# Designing a minibinder against a DUF424 family protein from Thermofilum

The site on this Thermofilum DUF424 family protein poses a mixed chemical problem. Its strands offer backbone groups that need hydrogen-bond partners, while nonpolar side chains lie among acids, bases and amides. A binder must cover the oily surface without stranding the polar groups beside it. The structures and outcomes described here come from a structural model, so they are plausible predictions that no measurement has verified.

Target sequence: MPASNFLVTEGEVSLILRVHREQGYTIVAICDKELLGRTIVQGDLQLHISEEFFAGDEVDAHDVREIAERISTADSVVAFGEKACKALQRIYPSVSEAVVTVGGVPHVQVFRTLIE

Starting binder, 87 residues: MSRAERRARREELGLEMYGSVHYRKGFIYMDRRLTSPEGEAAYLTFRARNEEELIRVIVEILRILDEAEDFDEAAARLRELAERLNR

Co-folded model of the target and the binder:
Amino acid sequence: MPASNFLVTEGEVSLILRVHREQGYTIVAICDKELLGRTIVQGDLQLHISEEFFAGDEVDAHDVREIAERISTADSVVAFGEKACKALQRIYPSVSEAVVTVGGVPHVQVFRTLIE
Amino acid sequence: MSRAERRARREELGLEMYGSVHYRKGFIYMDRRLTSPEGEAAYLTFRARNEEELIRVIVEILRILDEAEDFDEAAARLRELAERLNR
């Protein structure tokens, strides 16, 4: 029987963050890691968390400072999932008014956020 | 006028845009609400055929927001873009 280890750490990365750069604009896509590649359906609406748009770096959802730094130059941010939306709301509280839920999954897109 | 100068003017105007992204019938839809500090609002829906076009549409939206001199110009140009994409 292996000994119990209080200090066993698992690399828990709960967000995926992707940076798109196009014509001098920066677009950041963030989703909960477990949502990547999935399709969420509600009636005739669906939310597809495509790897082509969202696949990128793993980031700890609790590392608000890193997330804020990664989006500091973003002209637009797209966030899919409860953890992604909460992380964005901690940085930009006004985002909470724009979050929309489809099939139990919250999401939001923001353009030209001016946060100090 | 440079991009930086246009962004500074847009920041002074206080225009904000929020919205959602979803898929329906093989297209990507971006539902958007444009607002001003004075309480003006416009509701717009943009259609993209795929992720590459989605990125280009986001860039066109950003360019319009940078270039517009007021809420009315931004809303009008964004409506024209939305109509073109829905064709």
């Amino acid at each position: 029987m292996p000994a119990s280890n209080f200090l066993v750490t698992e690399g828990e990365v709960s967000l995926i963050l992707r940076v798109h750069r196009e014509q001098g604009y920066t677009i950041v896509a963030i989703c909960d890691k477990e949502l990547l590649g999935r399709t969420i359906v509600q009636g005739d609406l669906q939310l597809h968390i495509s790897e082509e748009f969202f696949a990128g770096d793993e980031v700890d959802a609790h590392d608000v400072r890193e997330i804020a730094e990664r989006i500091s130059t973003a002209d637009s941010v797209v966030a899919f999932g409860e953890k992604a939306c909460k992380a964005l709301q901690r940085i930009y509280p006004s985002v909470s008014e724009a979050v929309v839920t489809v099939g139990g999954v919250p999401h939001v897109q923001v353009f030209r956020t001016l946060i100090e | 006028m440079s991009r930086a100068e246009r962004r500074a003017r847009r920041e002074e105007l206080g225009l904000e845009m929020y919205g959602s992204v979803h898929y329906r019938k093989g297209f990507i839809y971006m539902d958007r609400r444009l607002t001003s500090p004075e309480g003006e609002a416009a509701y717009l829906t943009f259609r993209a055929r795929n992720e590459e076009e989605l990125i280009r549409v986001i860039v066109e939206i950003l360019r319009i927001l940078d270039e517009a001199e007021d809420f009315d110009e931004a809303a009008a140009r964004l409506r024209e873009l939305a109509e073109r994409l829905n064709r």

The binder meets the target mainly through its first strand and two helices. Every edit is to the binder, and each variant is built on and compared with the incumbent, the best design so far.

1. R10K and E11G alter the first helix, where Arg10 hydrogen-bonds to the backbone of target Arg112 and Glu11 rests against target Leu114. With both introduced, the predicted verdict for binding is no real change, and the starting design stays. Lys10 finds no steady partner and Gly11 only grazes the target, so the original contacts appear dispensable here.

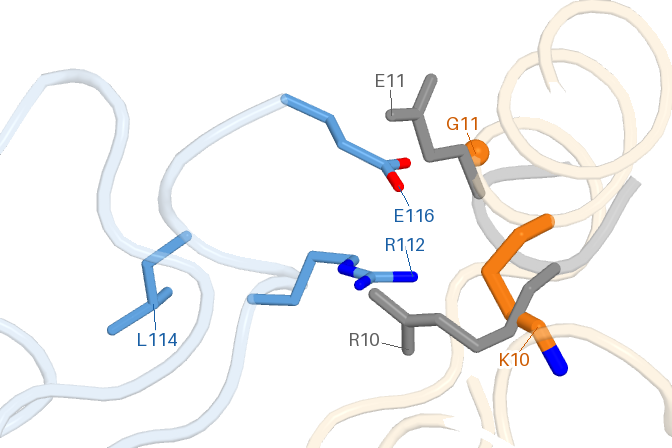
R10K and E11G near target Arg112, Leu114 and Glu116, with old side chains gray, new ones orange and target residues blue. Only one of the repeated predictions is pictured each time, with dashes for its possible hydrogen bonds; the text follows the consensus of the predictions, so the two can differ.

2. V21I, A41V and I58T come together. Val21 touches target Phe80 and Gln109, Ala41 has no steady contact, and Ile58 meets target Ile27 and Phe111. Predicted affinity improves, and all three edits carry forward. Ile21 additionally reaches target Val78, while Thr58 keeps its neighbors and hydrogen-bonds to target Gln109. Fuller packing or the new polar partner could be responsible; Val41 stays off the interface.

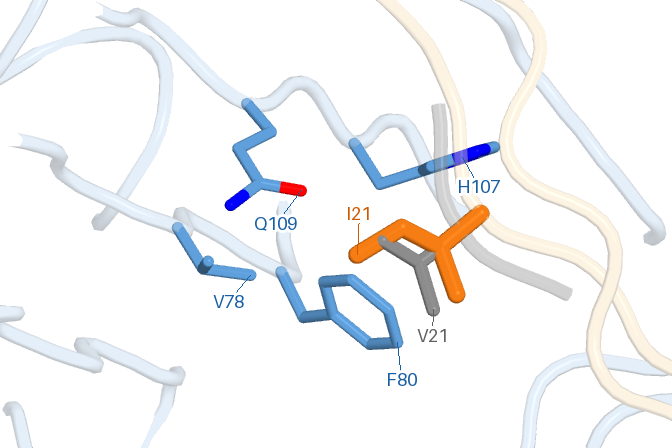
V21I with target Val78, Phe80, His107 and Gln109.

3. L15K, I21A and L65I replace Leu15, which has no steady contact, Ile21, which lies against target Val78, Phe80 and Gln109, and Leu65, which grazes target Phe111. In the model this seems to hurt binding, and the incumbent stays. Ala21 scarcely reaches the target, and neither other new residue holds a contact. A methyl group probably underfills the space at 21, though that edit is not isolated.

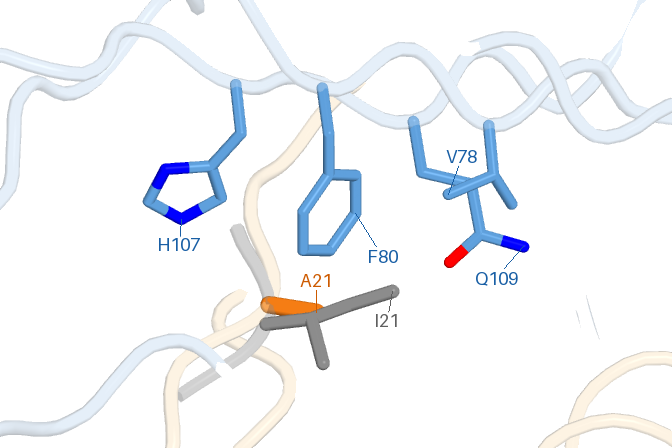
I21A with target Val78, Phe80, His107 and Gln109.

4. L15K now accompanies S20G and E51G. Ser20 touches target Val100 and His107, while Glu51 hydrogen-bonds to target Ser50 and touches Phe53. Relative to the incumbent, the predicted association weakens, and the edits are dropped. Lys15 forms a salt bridge with target Glu97, but both glycines nearly lose contact. Glycine may also loosen the strand and helix, although L15K, shared with variant 3, remains a suspect.

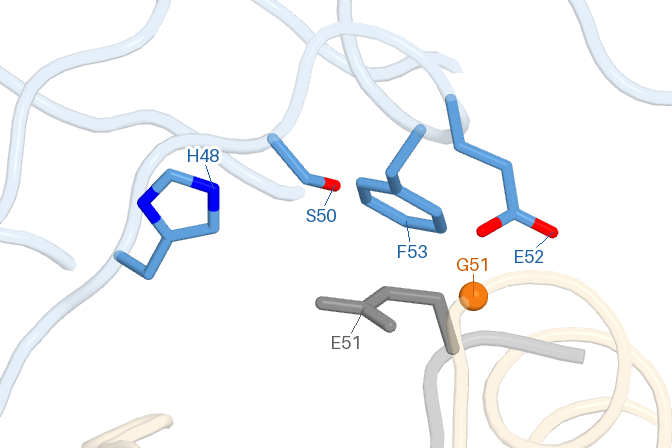
E51G with target His48, Ser50, Glu52 and Phe53.

5. Y18Q and I21L change the first strand. Tyr18 hydrogen-bonds to target Ser94 and covers Val95, Ala98 and Val110; Ile21 meets target Val78, Phe80 and Gln109. Introducing the pair leaves predicted affinity about the same, so the incumbent stands. Of those partners, Gln18 keeps only Ala98 and Leu21 only Phe80. A new salt bridge from binder Arg33 to target Glu97 may compensate.

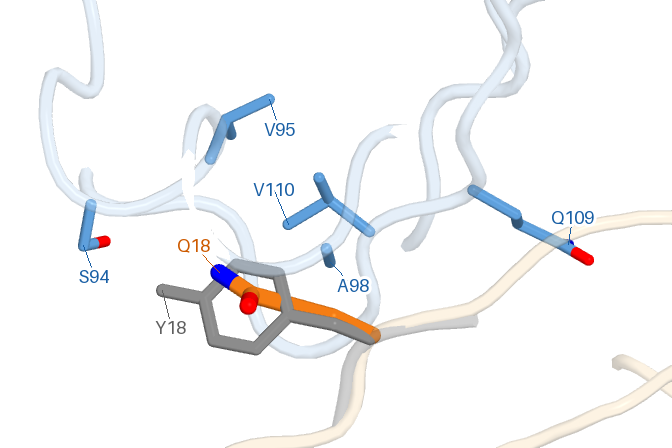
Y18Q with target Ser94, Val95, Ala98 and Val110.

6. V59M and R63I sit on the second helix, where Val59 contacts target Glu22, Gln23 and Tyr25, and Arg63 hydrogen-bonds to that same glutamine. I'd call the pair a predicted loser for binding, and it is set aside. Met59 touches only target Glu22, while Ile63 trades the hydrogen bond for contact with target Tyr25. Compact valine may fit this spot better than a long, flexible chain.

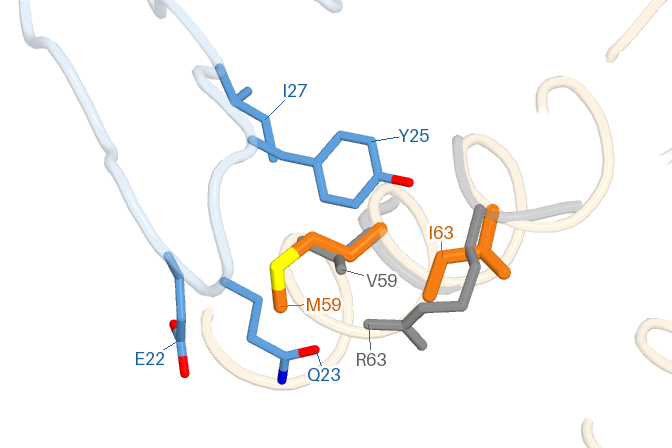
V59M and R63I with target Glu22, Gln23 and Tyr25.

7. E11L and Y23R replace Glu11, now without a steady contact, and Tyr23, which pairs its backbone with target Gln46 and lies along Gln46, Leu47 and His48. With these edits, the computed verdict is improved binding, and both carry forward. Arg23 keeps the backbone pairing and the His48 contact, while Leu11 has no steady partner. The contacts do not explain the gain.

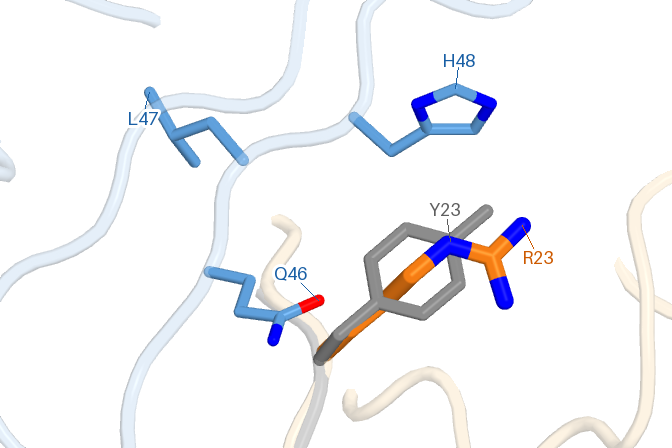
Y23R with target Gln46, Leu47 and His48.

8. This variant combines M17L, H22Y, I55L and R63E. On the target, Met17 pairs with and touches Phe111, binder His22 meets Leu45, Ile55 meets His20, Glu22 and Phe53, and Arg63 bonds to Gln23. Predicted affinity is maintained, and the incumbent remains. The first three replacements preserve their contacts, Leu55 adding target Ile27. Glu63 touches target Tyr25 instead of bonding to Gln23, suggesting that this bond is expendable.

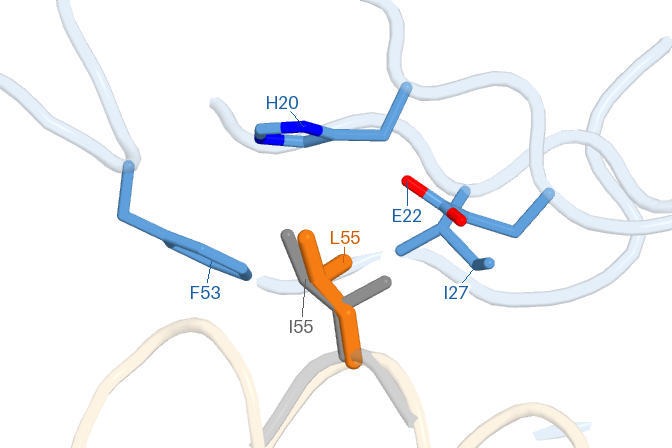
I55L with target His20, Glu22, Ile27 and Phe53.

9. R6K, R63F and D66I alter a polar network. Arg6 bonds to the backbone of target Gly24, touches Tyr25 and forms a salt bridge with Asp75. Arg63 bonds to target Gln23, and Asp66 engages target Tyr25 and Arg112. The set seems to hurt predicted binding badly and is discarded. The model cannot place this binder reliably, so new contacts are unknown. Disrupting several polar pairings at once is a plausible cause.

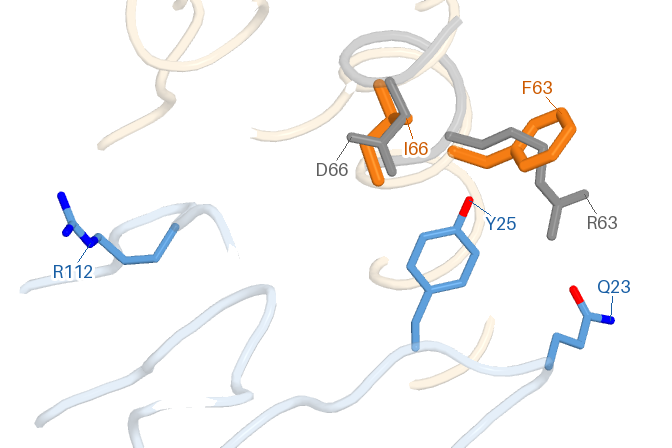
D66I and R63F with target Gln23, Tyr25 and Arg112.

10. Y18F removes the hydroxyl that bonds to target Ser94, and I61Q replaces an isoleucine resting against target Phe111. Relative to the incumbent, the predicted association strengthens greatly, and both edits carry forward. Phe18 covers target Ser94, Val95, Ala98 and Val110 and adds Tyr92, while Gln61 still touches Phe111. A plain ring suits that largely nonpolar patch, but these contacts cannot tell us which edit matters.

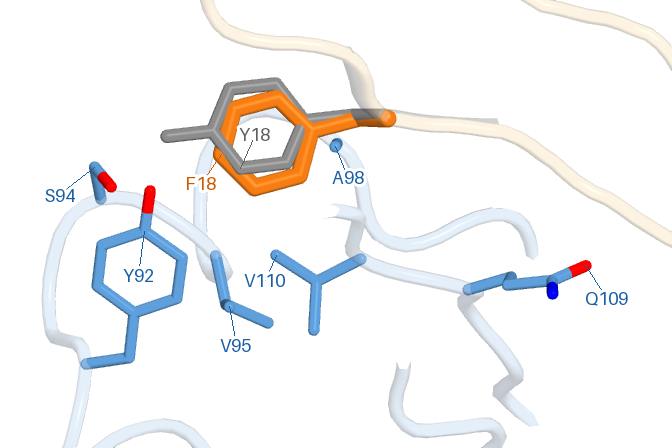
Y18F with target Tyr92, Ser94, Val95, Ala98 and Val110.

11. F18V and G19S change Phe18, spread across that patch, and Gly19, whose backbone pairs with target Gln109. Introducing them sharply decreases predicted affinity, so the incumbent stays. Val18 retains only target Ala98 and Val110; Ser19 keeps the pairing and adds a hydrogen bond to Gln109. Lost coverage may contribute, but variant 5 tolerated glutamine at 18, so crowding from a side chain at 19 also deserves suspicion.

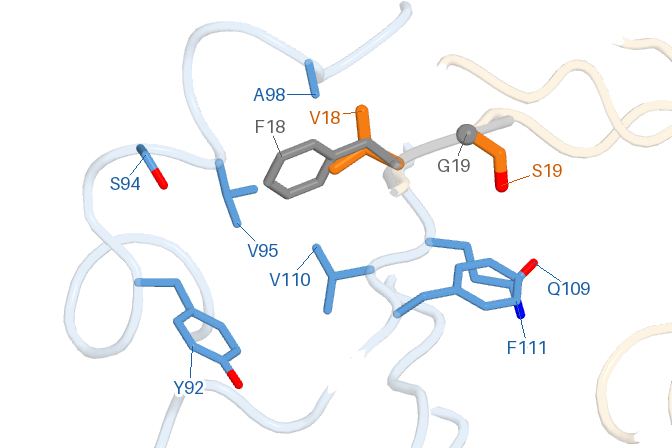
F18V and G19S with target Tyr92, Val95, Ala98, Gln109 and Val110.

12. I55F and L62H put rings on the second helix. Ile55 contacts target His20, Glu22 and Phe53, and Leu62 contacts target Tyr25, Asp75 and Phe111. I'd call this a heavy predicted loser, and neither edit is kept. His62 gains a hydrogen bond to target Ser76, but Phe55 and neighboring binder Leu54 both lose target Phe53. The rigid rings may keep the helix from seating properly.

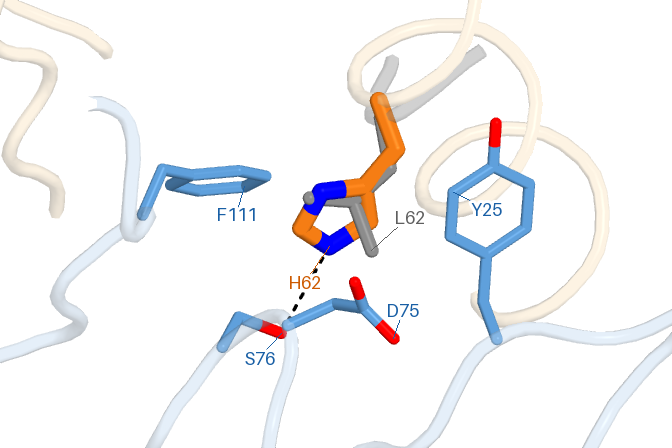
L62H with target Tyr25, Asp75, Ser76 and Phe111.

13. R6K, R7K, M17Q and R23D come together. Arg6 now only brushes the target, Arg7 touches target Ile115, Met17 lies against target Phe111, and Arg23 against target His48. The computed verdict is severely impaired binding, and the incumbent stands. Both strand positions keep their backbone pairing, Lys6 touches target Tyr25, and Lys7 barely reaches Ile115. Asp23 bonds to the target His48 backbone but brings negative charge near target Asp44, a possible cost. R6K also appeared in variant 9, so blame remains uncertain.

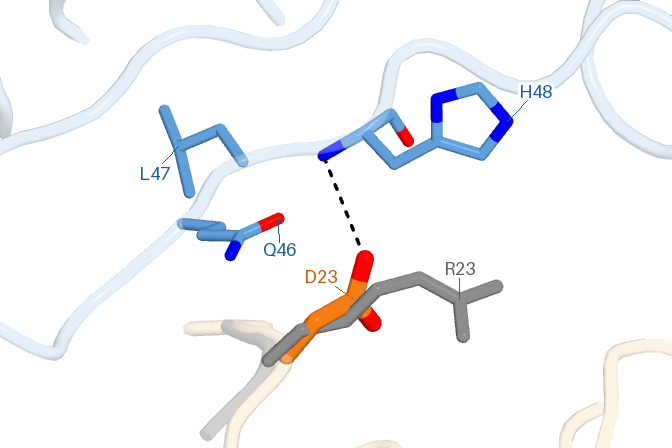
R23D with target Gln46, Leu47 and His48.

14. I21M and E51D replace Ile21, currently against target Val78, and Glu51, which touches and hydrogen-bonds to target Ser50. Predicted affinity holds steady, and so does the incumbent. Met21 reaches target Val78 and Phe80, while Asp51 preserves the hydrogen bond and remains near the like charge of target Glu52. Both edits conserve the side chain's character, which probably explains the tolerance.

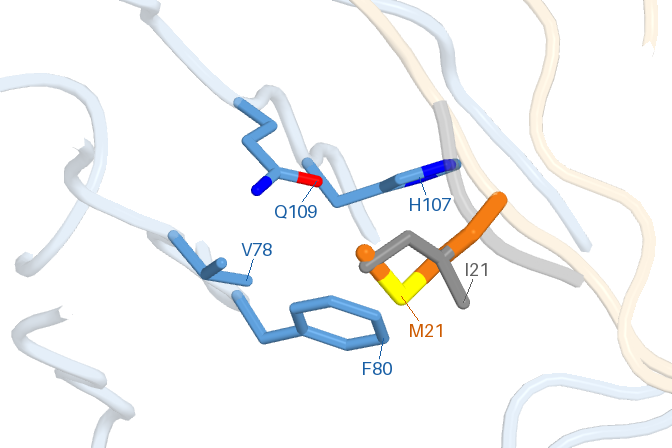
I21M with target Val78, Phe80, His107 and Gln109.

15. F18Y and R23H change the ring that reaches target Tyr92 and the arginine beside target His48. The pair seems neutral for predicted binding and is not adopted. Tyr18 regains the bond to target Ser94 but loses Tyr92, and His23 adds bonds to the backbone of target Gln46 and His48. Since restoring tyrosine shows no clear cost, I61Q may matter more in variant 10, unless His23 compensates here.

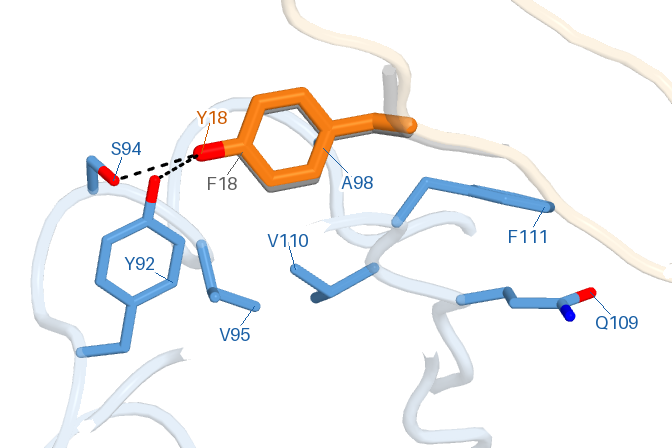
F18Y with target Tyr92, Ser94, Val95, Ala98 and Val110.

16. R7F, F18Y, N50D and I55V are combined. Arg7 touches target Ile115, Phe18 covers its patch, Asn50 has no steady contact, and Ile55 meets target His20, Glu22 and Phe53. The predicted association is essentially unaltered, and the incumbent remains. Phe7 shifts to target Leu114, Asp50 stays out of contact, and Val55 keeps isoleucine's partners. Tyr18 again bonds to target Ser94, reinforcing the inference that either ring serves.

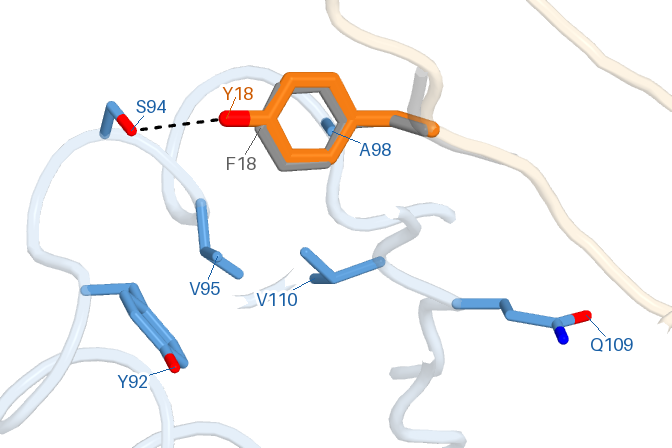
F18Y with target Ser94, Val95, Ala98, Gln109 and Val110.

17. L11H and F18W replace Leu11, which skims target Thr113, and Phe18, which spans target Tyr92 to Val110. Introducing them leaves predicted affinity about unchanged, and neither is kept. His11 skims target Arg112, while Trp18 touches only target Ala98 and Val110. The larger ring buys no extra coverage, though a regained bond from binder Thr58 to target Gln109 may offset that.

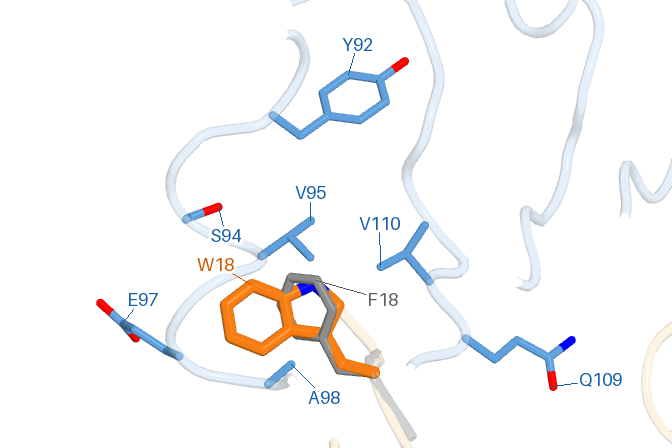
F18W with target Tyr92, Val95, Ala98 and Val110.

18. R7H and L11D alter Arg7, against target Ile115, and Leu11, at the fringe of target Thr113. I'd call the pair neutral for predicted binding, which leaves the incumbent in place. His7 makes only glancing contacts, and Asp11 sits near the like charge of target Glu116. This edge of the interface seems permissive, perhaps because water can screen the charges.

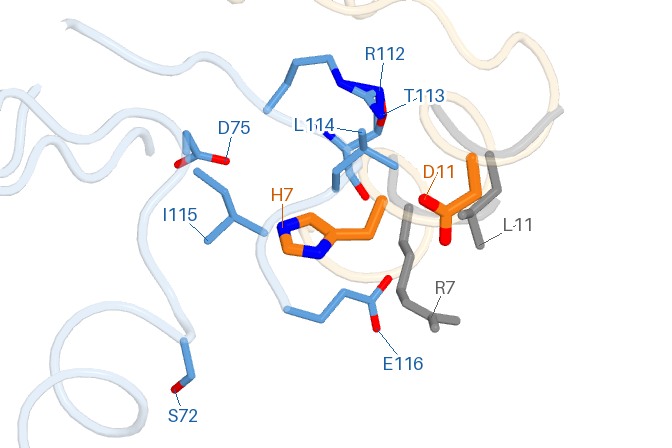
R7H and L11D with target Asp75, Thr113, Ile115 and Glu116.

19. This variant brings R7F, H22F, R32A and Y43N. Arg7 touches target Ile115, His22 touches target Leu45, Arg32 bonds to target Gln109 and contacts Phe111, and Tyr43 has no steady partner. The computed verdict is improved binding, and all four carry forward. Phe7 lies against target Leu114 and Glu116, Phe22 keeps Leu45, and Ala32 and Asn43 hold no contact. Binder Leu15 and Ser20 gain hydrogen bonds to target Arg112 and His107, respectively. The strand may settle better, but no edit is isolated, and R7F brought no net gain in variant 16.

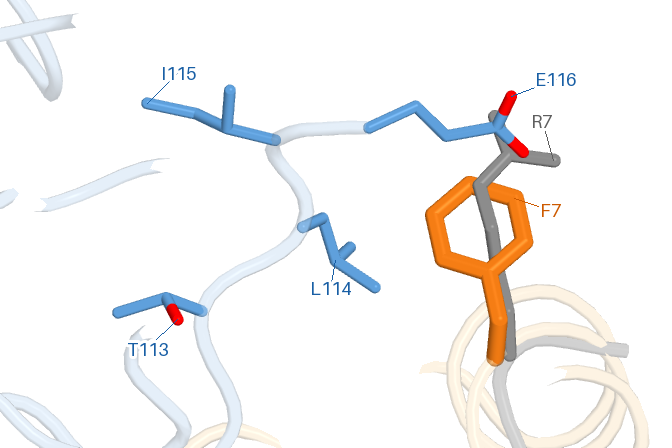
R7F with target Thr113, Leu114, Ile115 and Glu116.

Variant 19 is the best design overall, with a confidently modelled interface and predicted binding far better than the start. It carries R7F, E11L, Y18F, V21I, H22F, Y23R, R32A, A41V, Y43N, I58T and I61Q.

Final sequence: MSRAERFARRLELGLEMFGSIFRRKGFIYMDARLTSPEGEVANLTFRARNEEELIRVTVEQLRILDEAEDFDEAAARLRELAERLNR

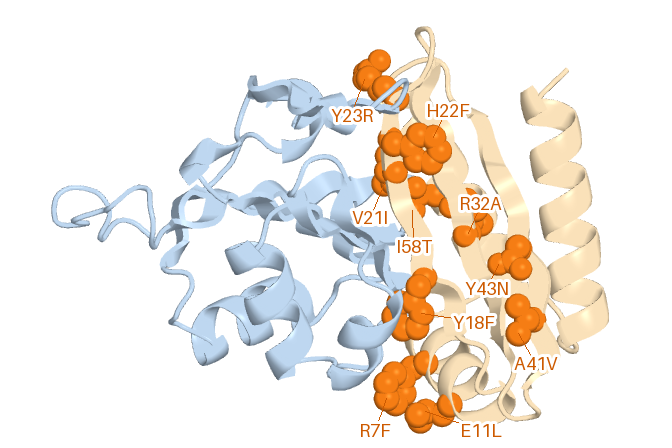
The final complex, with the target pale blue, the binder pale orange and side chains that differ from the start as orange spheres.

The predictions favor a binder whose first strand makes backbone hydrogen bonds from positions 17, 19, 21 and 23 to target Phe111, Gln109, His107 and Gln46, respectively. Along that strand they favor methionine or leucine at 17, glycine at 19, serine at 20 and a sizable nonpolar chain at 21. Phenylalanine serves at 18 and 22, with other rings tolerated, and arginine or histidine suits 23.

On the binder's second helix, they favor an acid at 51 to bond with target Ser50, aliphatic chains at 55, 59 and 62, threonine at 58 and glutamine at 61. They also favor keeping binder Arg6 and Asp66, which form salt bridges with target Asp75 and Arg112. Position 11 accepts widely varied chemistry.

Because every variant combines edits, the cautions are provisional. The predictions disfavor stripping side chains from 20, 21 or 51, combining valine at 18 with serine at 19, placing rings at both 55 and 62, and disrupting the polar network around target Tyr25. Lysine at 6 or 15, glutamine at 17, aspartate at 23, methionine at 59 and nonpolar residues at 63 appear only in variants predicted to bind worse.